# Side-chain swaps in a minibinder against a pentapeptide repeat protein

The target is a pentapeptide repeat-containing protein from an Anaerolineales bacterium.

Target sequence: MAEFTRQEIVKLVATGQSISLRGVDLSGLDLSYLNLSGADLSYANLEKADLAHTWLHQAGLFSANLAEANLTGATLRLADLVGANLTNANLGQVDMSQATLCGVMLSGTNLAESVCEDANFDGAQVDATTVWPENFDPGQFDLFVEPAGDIP

Starting binder: SRIFLLTVTFGGKALKDDPEDKSFEVVVDMDSKEAEKLDDDDDLEVHVLTEDFVNVNYKGVFVTIEIESDDEFKVYSKNANVSDIEVTMEKLN

Predicted structure:
């Protein structure tokens, strides 16, 4: 259950200089279309949050829980996602250029049509249901391949 | 109902790649949370975020407008100096 409403977050983002939401429960919250660039969301619970079209440029998402979140069309340029859980998240059409995604959980994650230039996926956990963008070679990274949990 | 005409002007200093002022008219319905751009510019995005907040994004310059009453509002921006942004508001009834 999220600790804040959308209106409270919108007001905080509009009026605040540095946004820190470390370890905050934002699960299931509608955070779409917000400018969260540079925000510190490390260890936050964003499970099932709607982050569609959200600006997260240079955001800190270290060890954040983004399981089943919708990030369609978001921008994550230069974001720190080290150790984040993206299990079953939708990152379709996301720009994650230069993001650090070391050790992320990507089982079931949709990365279709995303931009991953210079992003670092070393140590990411993937499975057969992980969808990569066309023309992207994930084999350039040291991935941990997991058995698919359910029939895909 | 709470329908407003917002005119948002981005001064040239706010638009790094364009030295000329850009001005846009949008109609927002704060009850239905719908927005209509009166100018057809694909780089302009307008969203009613809540019953009191509107976000206007032009080429990555975010302007947030808090509508406090029929004739009072506040303007916020983190990636532009607010003095380089001009907003006018007219209630449409």
């Amino acid at each position: 259950m999220a600790e804040f409403t959308r209106q409270e977050i919108v007001k905080l983002v509009a009026t605040g200089q540095s946004i820190s939401l470390r370890g905050v429960d934002l699960s299931g919250l509608d955070l779409s279309y917000l400018n969260l660039s540079g925000a510190d969301l490390s260890y936050a619970n964003l499970e099932k949050a709607d982050l569609a079209h959200t600006w997260l440029h240079q955001a800190g998402l270290f060890s954040a829980n983004l399981a089943e979140a919708n990030l369609t069309g978001a921008t994550l340029r230069l974001a720190d996602l080290v150790g984040a859980n993206l299990t079953n998240a939708n990152l379709g059409q996301v720009d994650m250029s230069q993001a650090t995604l070391c050790g992320v959980m990507l089982s079931g994650t949709n990365l279709a049509e995303s931009v991953c230039e210079d992003a670092n996926f070393d140590g990411a956990q993937v499975d057969a249901t992980t969808v990569w963008p066309e023309n992207f070679d994930p084999g350039q990274f040291d991935l941990f391949v997991e058995p698919a949990g359910d029939i895909p | 109902s709470r329908i407003f005409l917002l005119t948002v002007t981005f001064g040239g200093k706010a638009l790094k790649d364009d030295p000329e002022d850009k001005s846009f008219e949008v109609v927002v319905d704060m009850d239905s949370k719908e927005a209509e751009k009166l100018d057809d510019d694909d780089d302009l995005e307008v969203h009613v975020l809540t019953e009191d907040f509107v976000n206007v994004n032009y080429k990555g310059v975010f302007v947030t407008i808090e509508i406090e009453s029929d004739d009072e509002f506040k303007v916020y921006s983190k990636n532009a100096n607010v003095s380089d942004i001009e907003v006018t508001m007219e209630k449409l009834n």

None of these binders was made or tested, and every structure and binding effect described is a prediction.

## H47K + F53V + F62Y

For the H47K + F53V + F62Y mutant, predicted binding was far worse than for the starting design, which served as the first template. Three ring-bearing binder residues had changed at once. His47, on strand 4, had rested against target Tyr33; Phe53, on strand 5, against helical Val10 and Lys11; and Phe62, on strand 6, against Asn35 and Trp55. The mutant had no reliable placement on the target, and no single swap could be blamed.

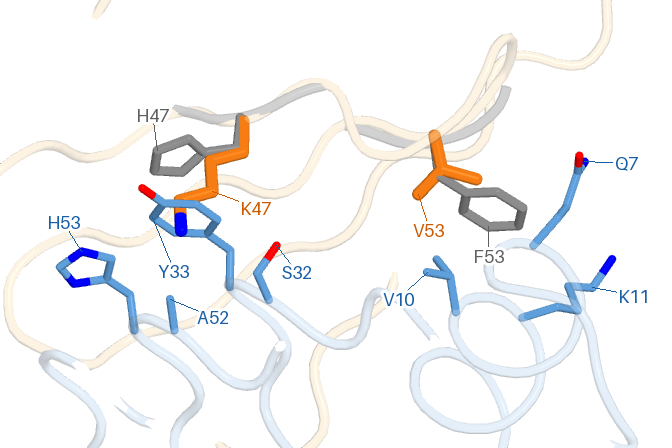
F53V and H47K, laid onto the template's pose near target Val10, Lys11 and Tyr33, with old side chains gray, new ones orange and target residues blue. Throughout, dashed lines are the polar contacts of just the one model drawn; the text counts only contacts that most of the models share.

## F53Q

F53Q alone gave a mutant whose computed binding was much weaker than the template's, again without a dependable pose. A phenyl ring can cover both the methyl groups of target Val10 and the hydrocarbon stem of Lys11. Glutamine is narrower and ends in a polar amide, so it probably could not supply that nonpolar cover.

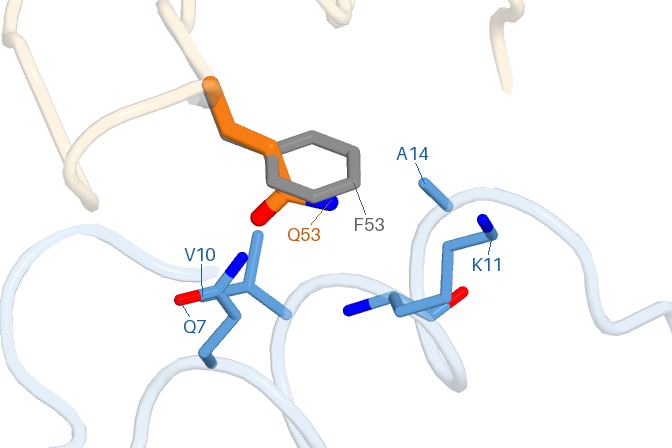
F53Q laid onto the template's pose, with target Gln7, Val10, Lys11 and Ala14.

## F53E + K78I

With F53E + K78I, modelled binding fell sharply. Glutamate might have paired with target Lys11, but it also put a charge beside nonpolar Val10. On binder strand 7, Lys78 had hydrogen-bonded to the backbone of target Val13 and Gly16, which an isoleucine side chain cannot do. No trustworthy complex emerged, and losing Phe53 may have been enough to cause that.

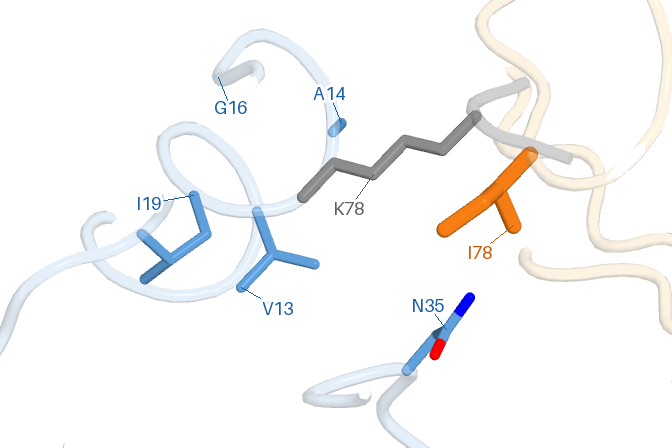
K78I laid onto the template's pose, with target Val13, Gly16 and Asn35.

## L49W + F53Y + K78M

The affinity prediction for L49W + F53Y + K78M was steeply down, and the binding position was uncertain. Binder Leu49, on strand 4, had packed against target Val10 and Leu34 while its backbone hydrogen-bonded to Arg6. Tryptophan may have been too bulky there. Tyrosine kept the ring at 53 but added a hydroxyl, and methionine removed the hydrogen-bond donor at 78. Their effects could not be separated.

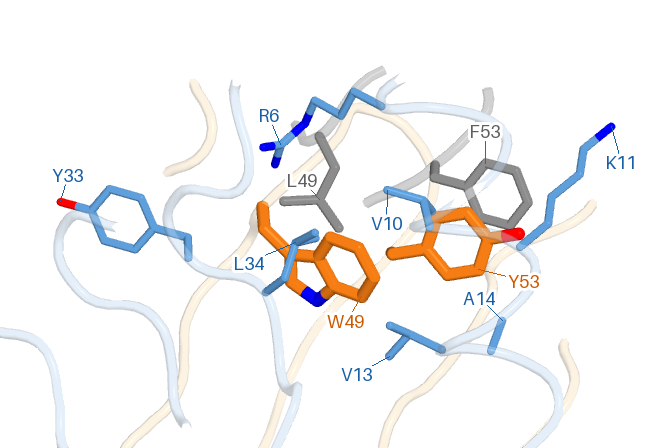
L49W and F53Y, with target Arg6, Val10, Lys11 and Leu34.

## N57Q

The N57Q mutant was predicted to bind about as well as the template. Binder Asn57, on strand 5, only grazed target Trp55, and glutamine did the same. Lengthening the amide side chain by one carbon made no new interaction, and the starting design remained the template.

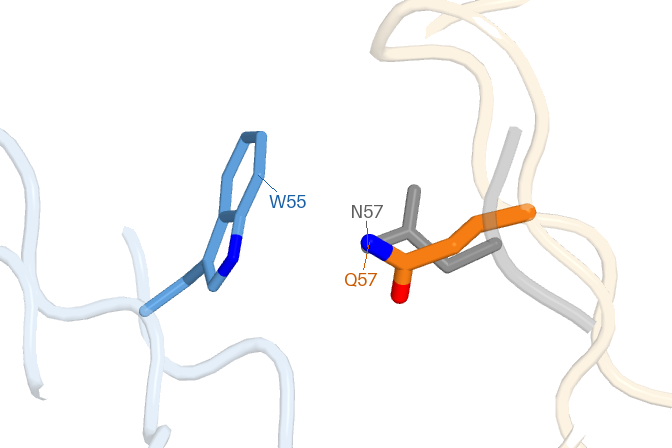
N57Q beside target Trp55.

## S23T + K78Q

The S23T + K78Q mutant had stronger computed binding and became the template. Binder position 23, on strand 2, made no lasting target contact before or after. At 78, lysine's hydrogen bonds to the backbone of target Val13 and Gly16 gave way to glutamine packing against Val13 and Asn35 and hydrogen-bonding to the Asn35 backbone. Elsewhere, binder Thr50 lost its packing on target Arg6.

A neutral amide can both donate and accept hydrogen bonds, and costs less to shield from water than a charged amine. K78Q was therefore the likelier contributor, although it was never tried alone.

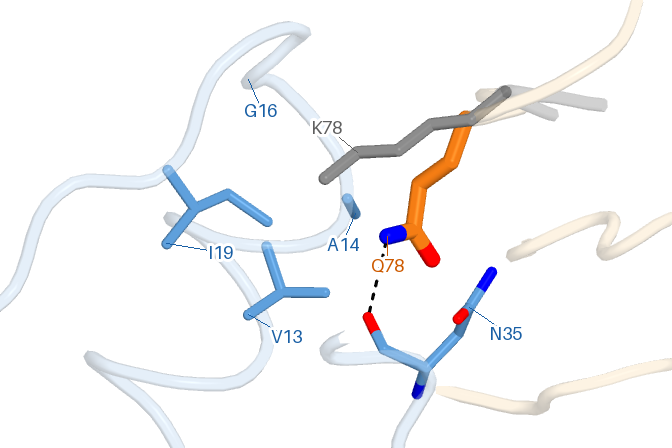
K78Q, with target Val13, Gly16 and Asn35.

## N55Q

With N55Q, modelled binding improved again, and the swap was carried forward. Binder Asn55, on strand 5, had hydrogen-bonded to the backbone of target Tyr33 in the starting design, but in the current template it hardly reached that residue. Gln55 restored the bond, and binder Thr50 regained its packing on target Arg6. The extra methylene probably let the same amide group span the gap more comfortably.

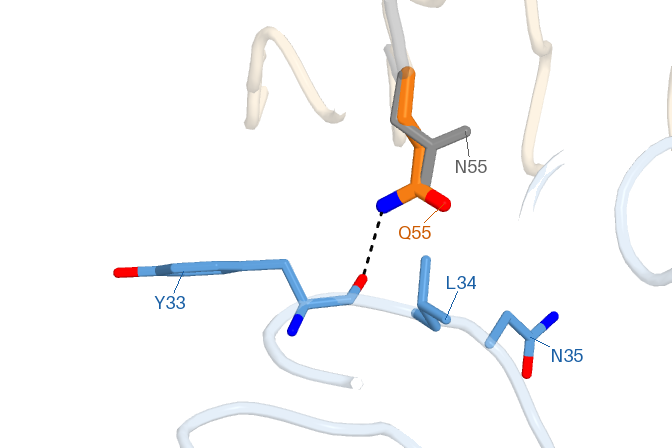
N55Q, with target Tyr33, Leu34 and Asn35.

## A35V + T50D + M89L

The affinity prediction for A35V + T50D + M89L went down. Binder positions 35 and 89, on strands 3 and 8, had no stable contact with the target. Thr50, on strand 4, had packed against target Arg6, Gln7 and Val10, whereas aspartate merely brushed the last two. Binder Asp52 also lost its hydrogen bond to target Gln7, and Phe53 its packing there.

T50D was the natural suspect, though it was not isolated. Aspartate lacks threonine's methyl group and adds a negative charge close to Asp52, and it formed no compensating salt bridge with target Arg6.

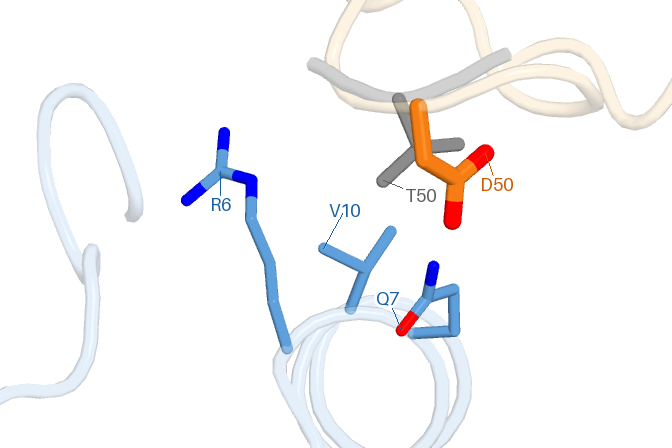
T50D, with target Arg6, Gln7 and Val10.

## I3K + T88I

For I3K + T88I, predicted binding was essentially unchanged, and the template stayed. These binder positions, on strands 1 and 8, did not engage the target in either form, which probably explained why sizeable changes in polarity mattered so little.

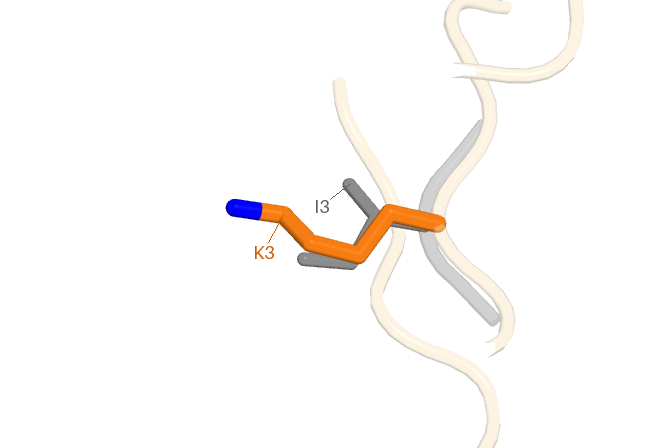
I3K, with no target residue close enough to be drawn.

## E45G + N57R + F62Y

The E45G + N57R + F62Y mutant had far weaker computed binding than the template and no convincing pose. All three binder positions had bordered target Trp55, with Glu45 and Asn57 just touching it and Phe62 packing against it and Asn35. Glycine could have loosened strand 4, arginine added bulk and charge, and tyrosine added a hydroxyl that might have lacked a partner. Any of these could have been responsible.

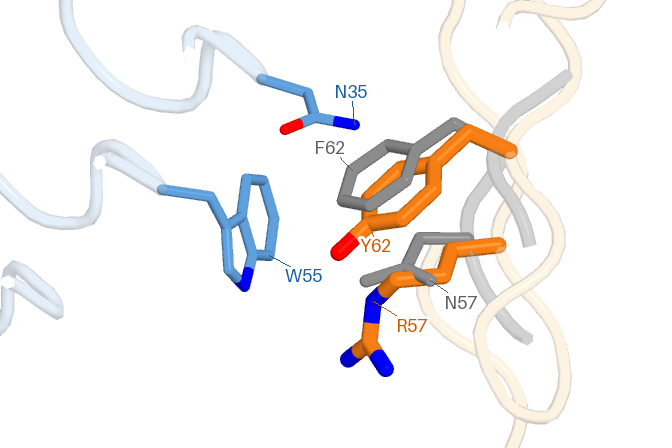
F62Y and N57R, with target Asn35 and Trp55.

## F53L

With F53L, modelled binding was greatly diminished. In the template, binder Phe53 covered target Gln7, Val10 and Lys11; leucine kept only the last two. Other contacts went as well: binder Thr50 with target Arg6, the Asp52 hydrogen bond to Gln7, and binder Tyr76 with target Ala14.

This single swap suggested that being hydrophobic was not enough at 53. The broad, flat ring seemed to seat the target helix so that neighbouring contacts could form.

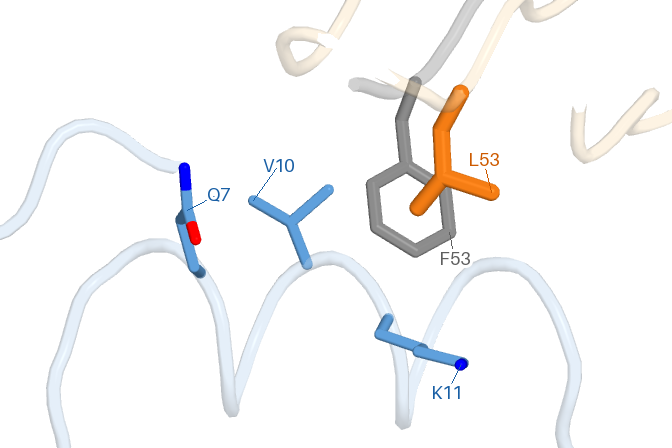
F53L, with target Gln7, Val10 and Lys11.

## F53M + Q55E + F62L

The affinity prediction for F53M + Q55E + F62L dropped heavily, and the binder could not be placed with confidence. Methionine and leucine removed the rings that had faced the target helix and Trp55, respectively. Glutamate at binder position 55 matched glutamine in length but could not ordinarily donate a hydrogen bond to the target Tyr33 backbone. Given the earlier results, replacing Phe53 might have accounted for the loss by itself.

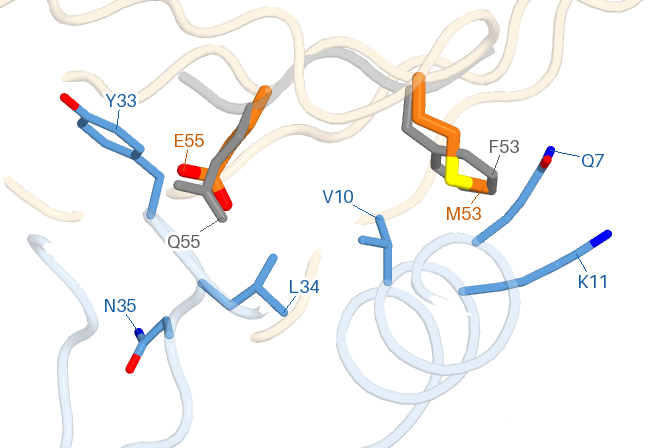
F53M and Q55E, with target Val10, Lys11 and Tyr33.

## V28A + N57Q + S77A

The V28A + N57Q + S77A mutant was predicted to bind better and became the template. Binder position 28, on strand 2, stayed out of steady contact, while 57 still only skimmed target Trp55 and 77, on strand 7, only skimmed Ala14. Some packing was even lost: binder Leu49 with target Leu34, Thr50 with Val10, and Gln78 with Val13.

The contacts did not explain the gain. N57Q had made little difference alone on an earlier template, and none of these swaps could be given the credit.

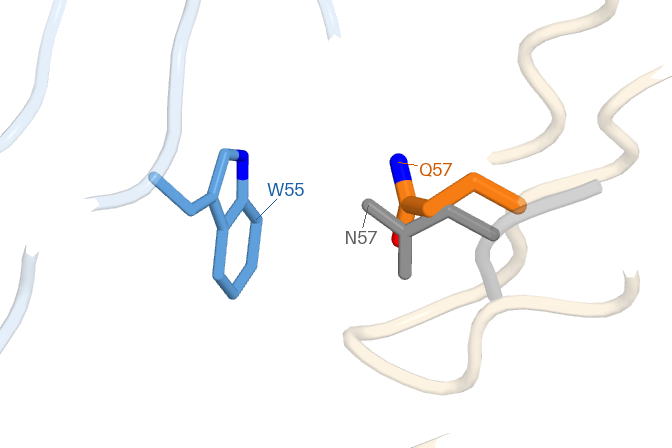
N57Q beside target Trp55.

## D17N + Q55N

Computed binding for D17N + Q55N was weaker than the template's. Binder position 17 lay in a loop without steady target contact. Shortening Gln55 to asparagine gave up the hydrogen bond to the target Tyr33 backbone. Binder Thr50 also lost a hydrogen bond to target Gln7, although Leu49 recovered its packing on Leu34. Despite the accompanying D17N, this reversal supported the inference that reach mattered at 55.

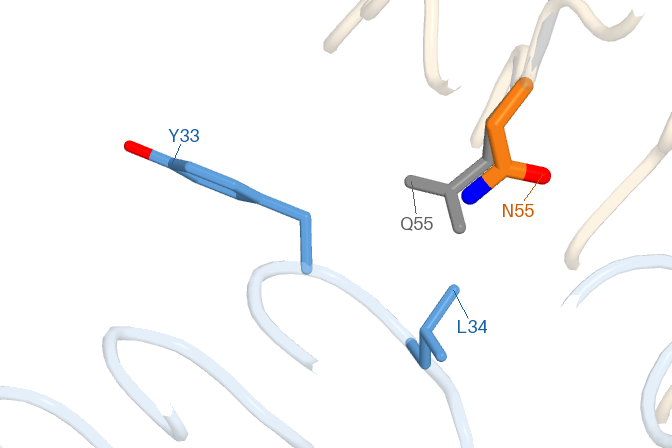
Q55N, with target Tyr33 and Leu34.

## L49F + G60K

With L49F + G60K, modelled binding was severely reduced, and no reliable pose remained. Binder Leu49 had packed on target Val10 and bonded to Arg6 through its backbone, an arrangement a larger ring could have pushed apart. Gly60, in a loop at the edge of target Trp55, may have allowed a turn that lysine disfavoured. The two explanations could not be told apart.

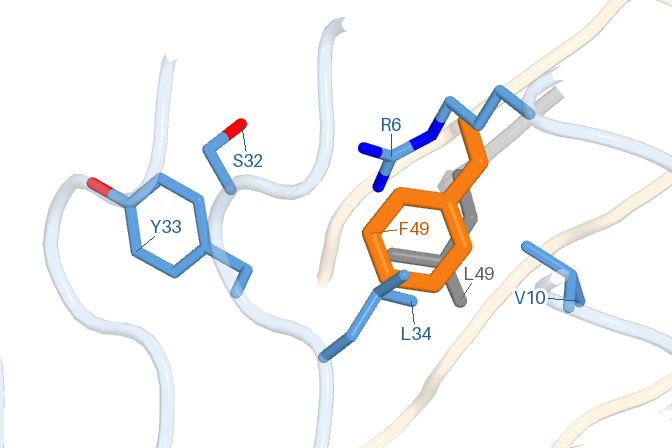
L49F, with target Arg6, Val10 and Leu34.

## The resulting design

The best design was the template established by V28A + N57Q + S77A. Relative to the start it carried S23T + V28A + N55Q + N57Q + S77A + K78Q. Its predicted binding was far better, and its interface was modelled with confidence.

Final binder: SRIFLLTVTFGGKALKDDPEDKTFEVVADMDSKEAEKLDDDDDLEVHVLTEDFVQVQYKGVFVTIEIESDDEFKVYAQNANVSDIEVTMEKLN

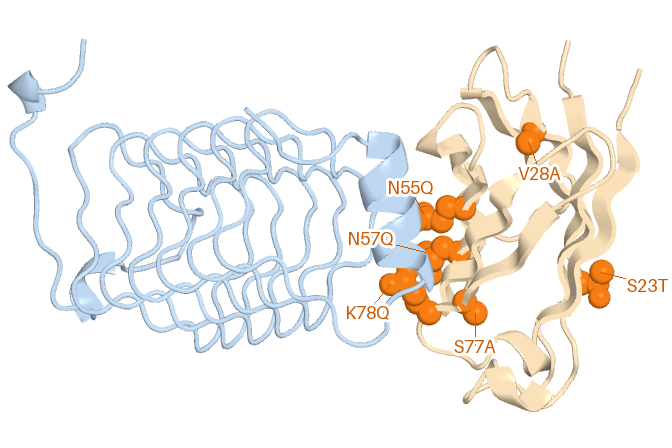
The whole final complex, with the target pale blue, the binder pale orange and side chains that differ from the start as orange spheres.

## What this target wants from a binder

Against the target helix, the predictions favoured phenylalanine at binder position 53 most clearly, covering Gln7, Val10 and Lys11. Every mutant lacking it fared far worse, including the single swaps to glutamine and leucine. Beside it they favoured Leu49 at target Arg6 and Val10, and small, neutral Thr50 at Arg6 and Gln7. Binder Asp52 hydrogen-bonded to target Gln7, Glu66 formed a salt bridge with Lys11, Thr64 packed on Ala14, and Tyr76 on Ala14 and Thr15, but these four were never varied.

Against the target loops, the predictions favoured glutamines at binder positions 55 and 78, hydrogen-bonding to the backbone of Tyr33 and Asn35, respectively. The evidence was firmer for 55. The best design also kept the rings of His47 on target Tyr33 and Phe62 on Asn35 and Trp55.

Above all, the predictions argued against replacing Phe53 or shortening Gln55. More tentatively, because these swaps always came with others, they discouraged aromatic bulk at 49, aspartate at 50 and changes to Phe62.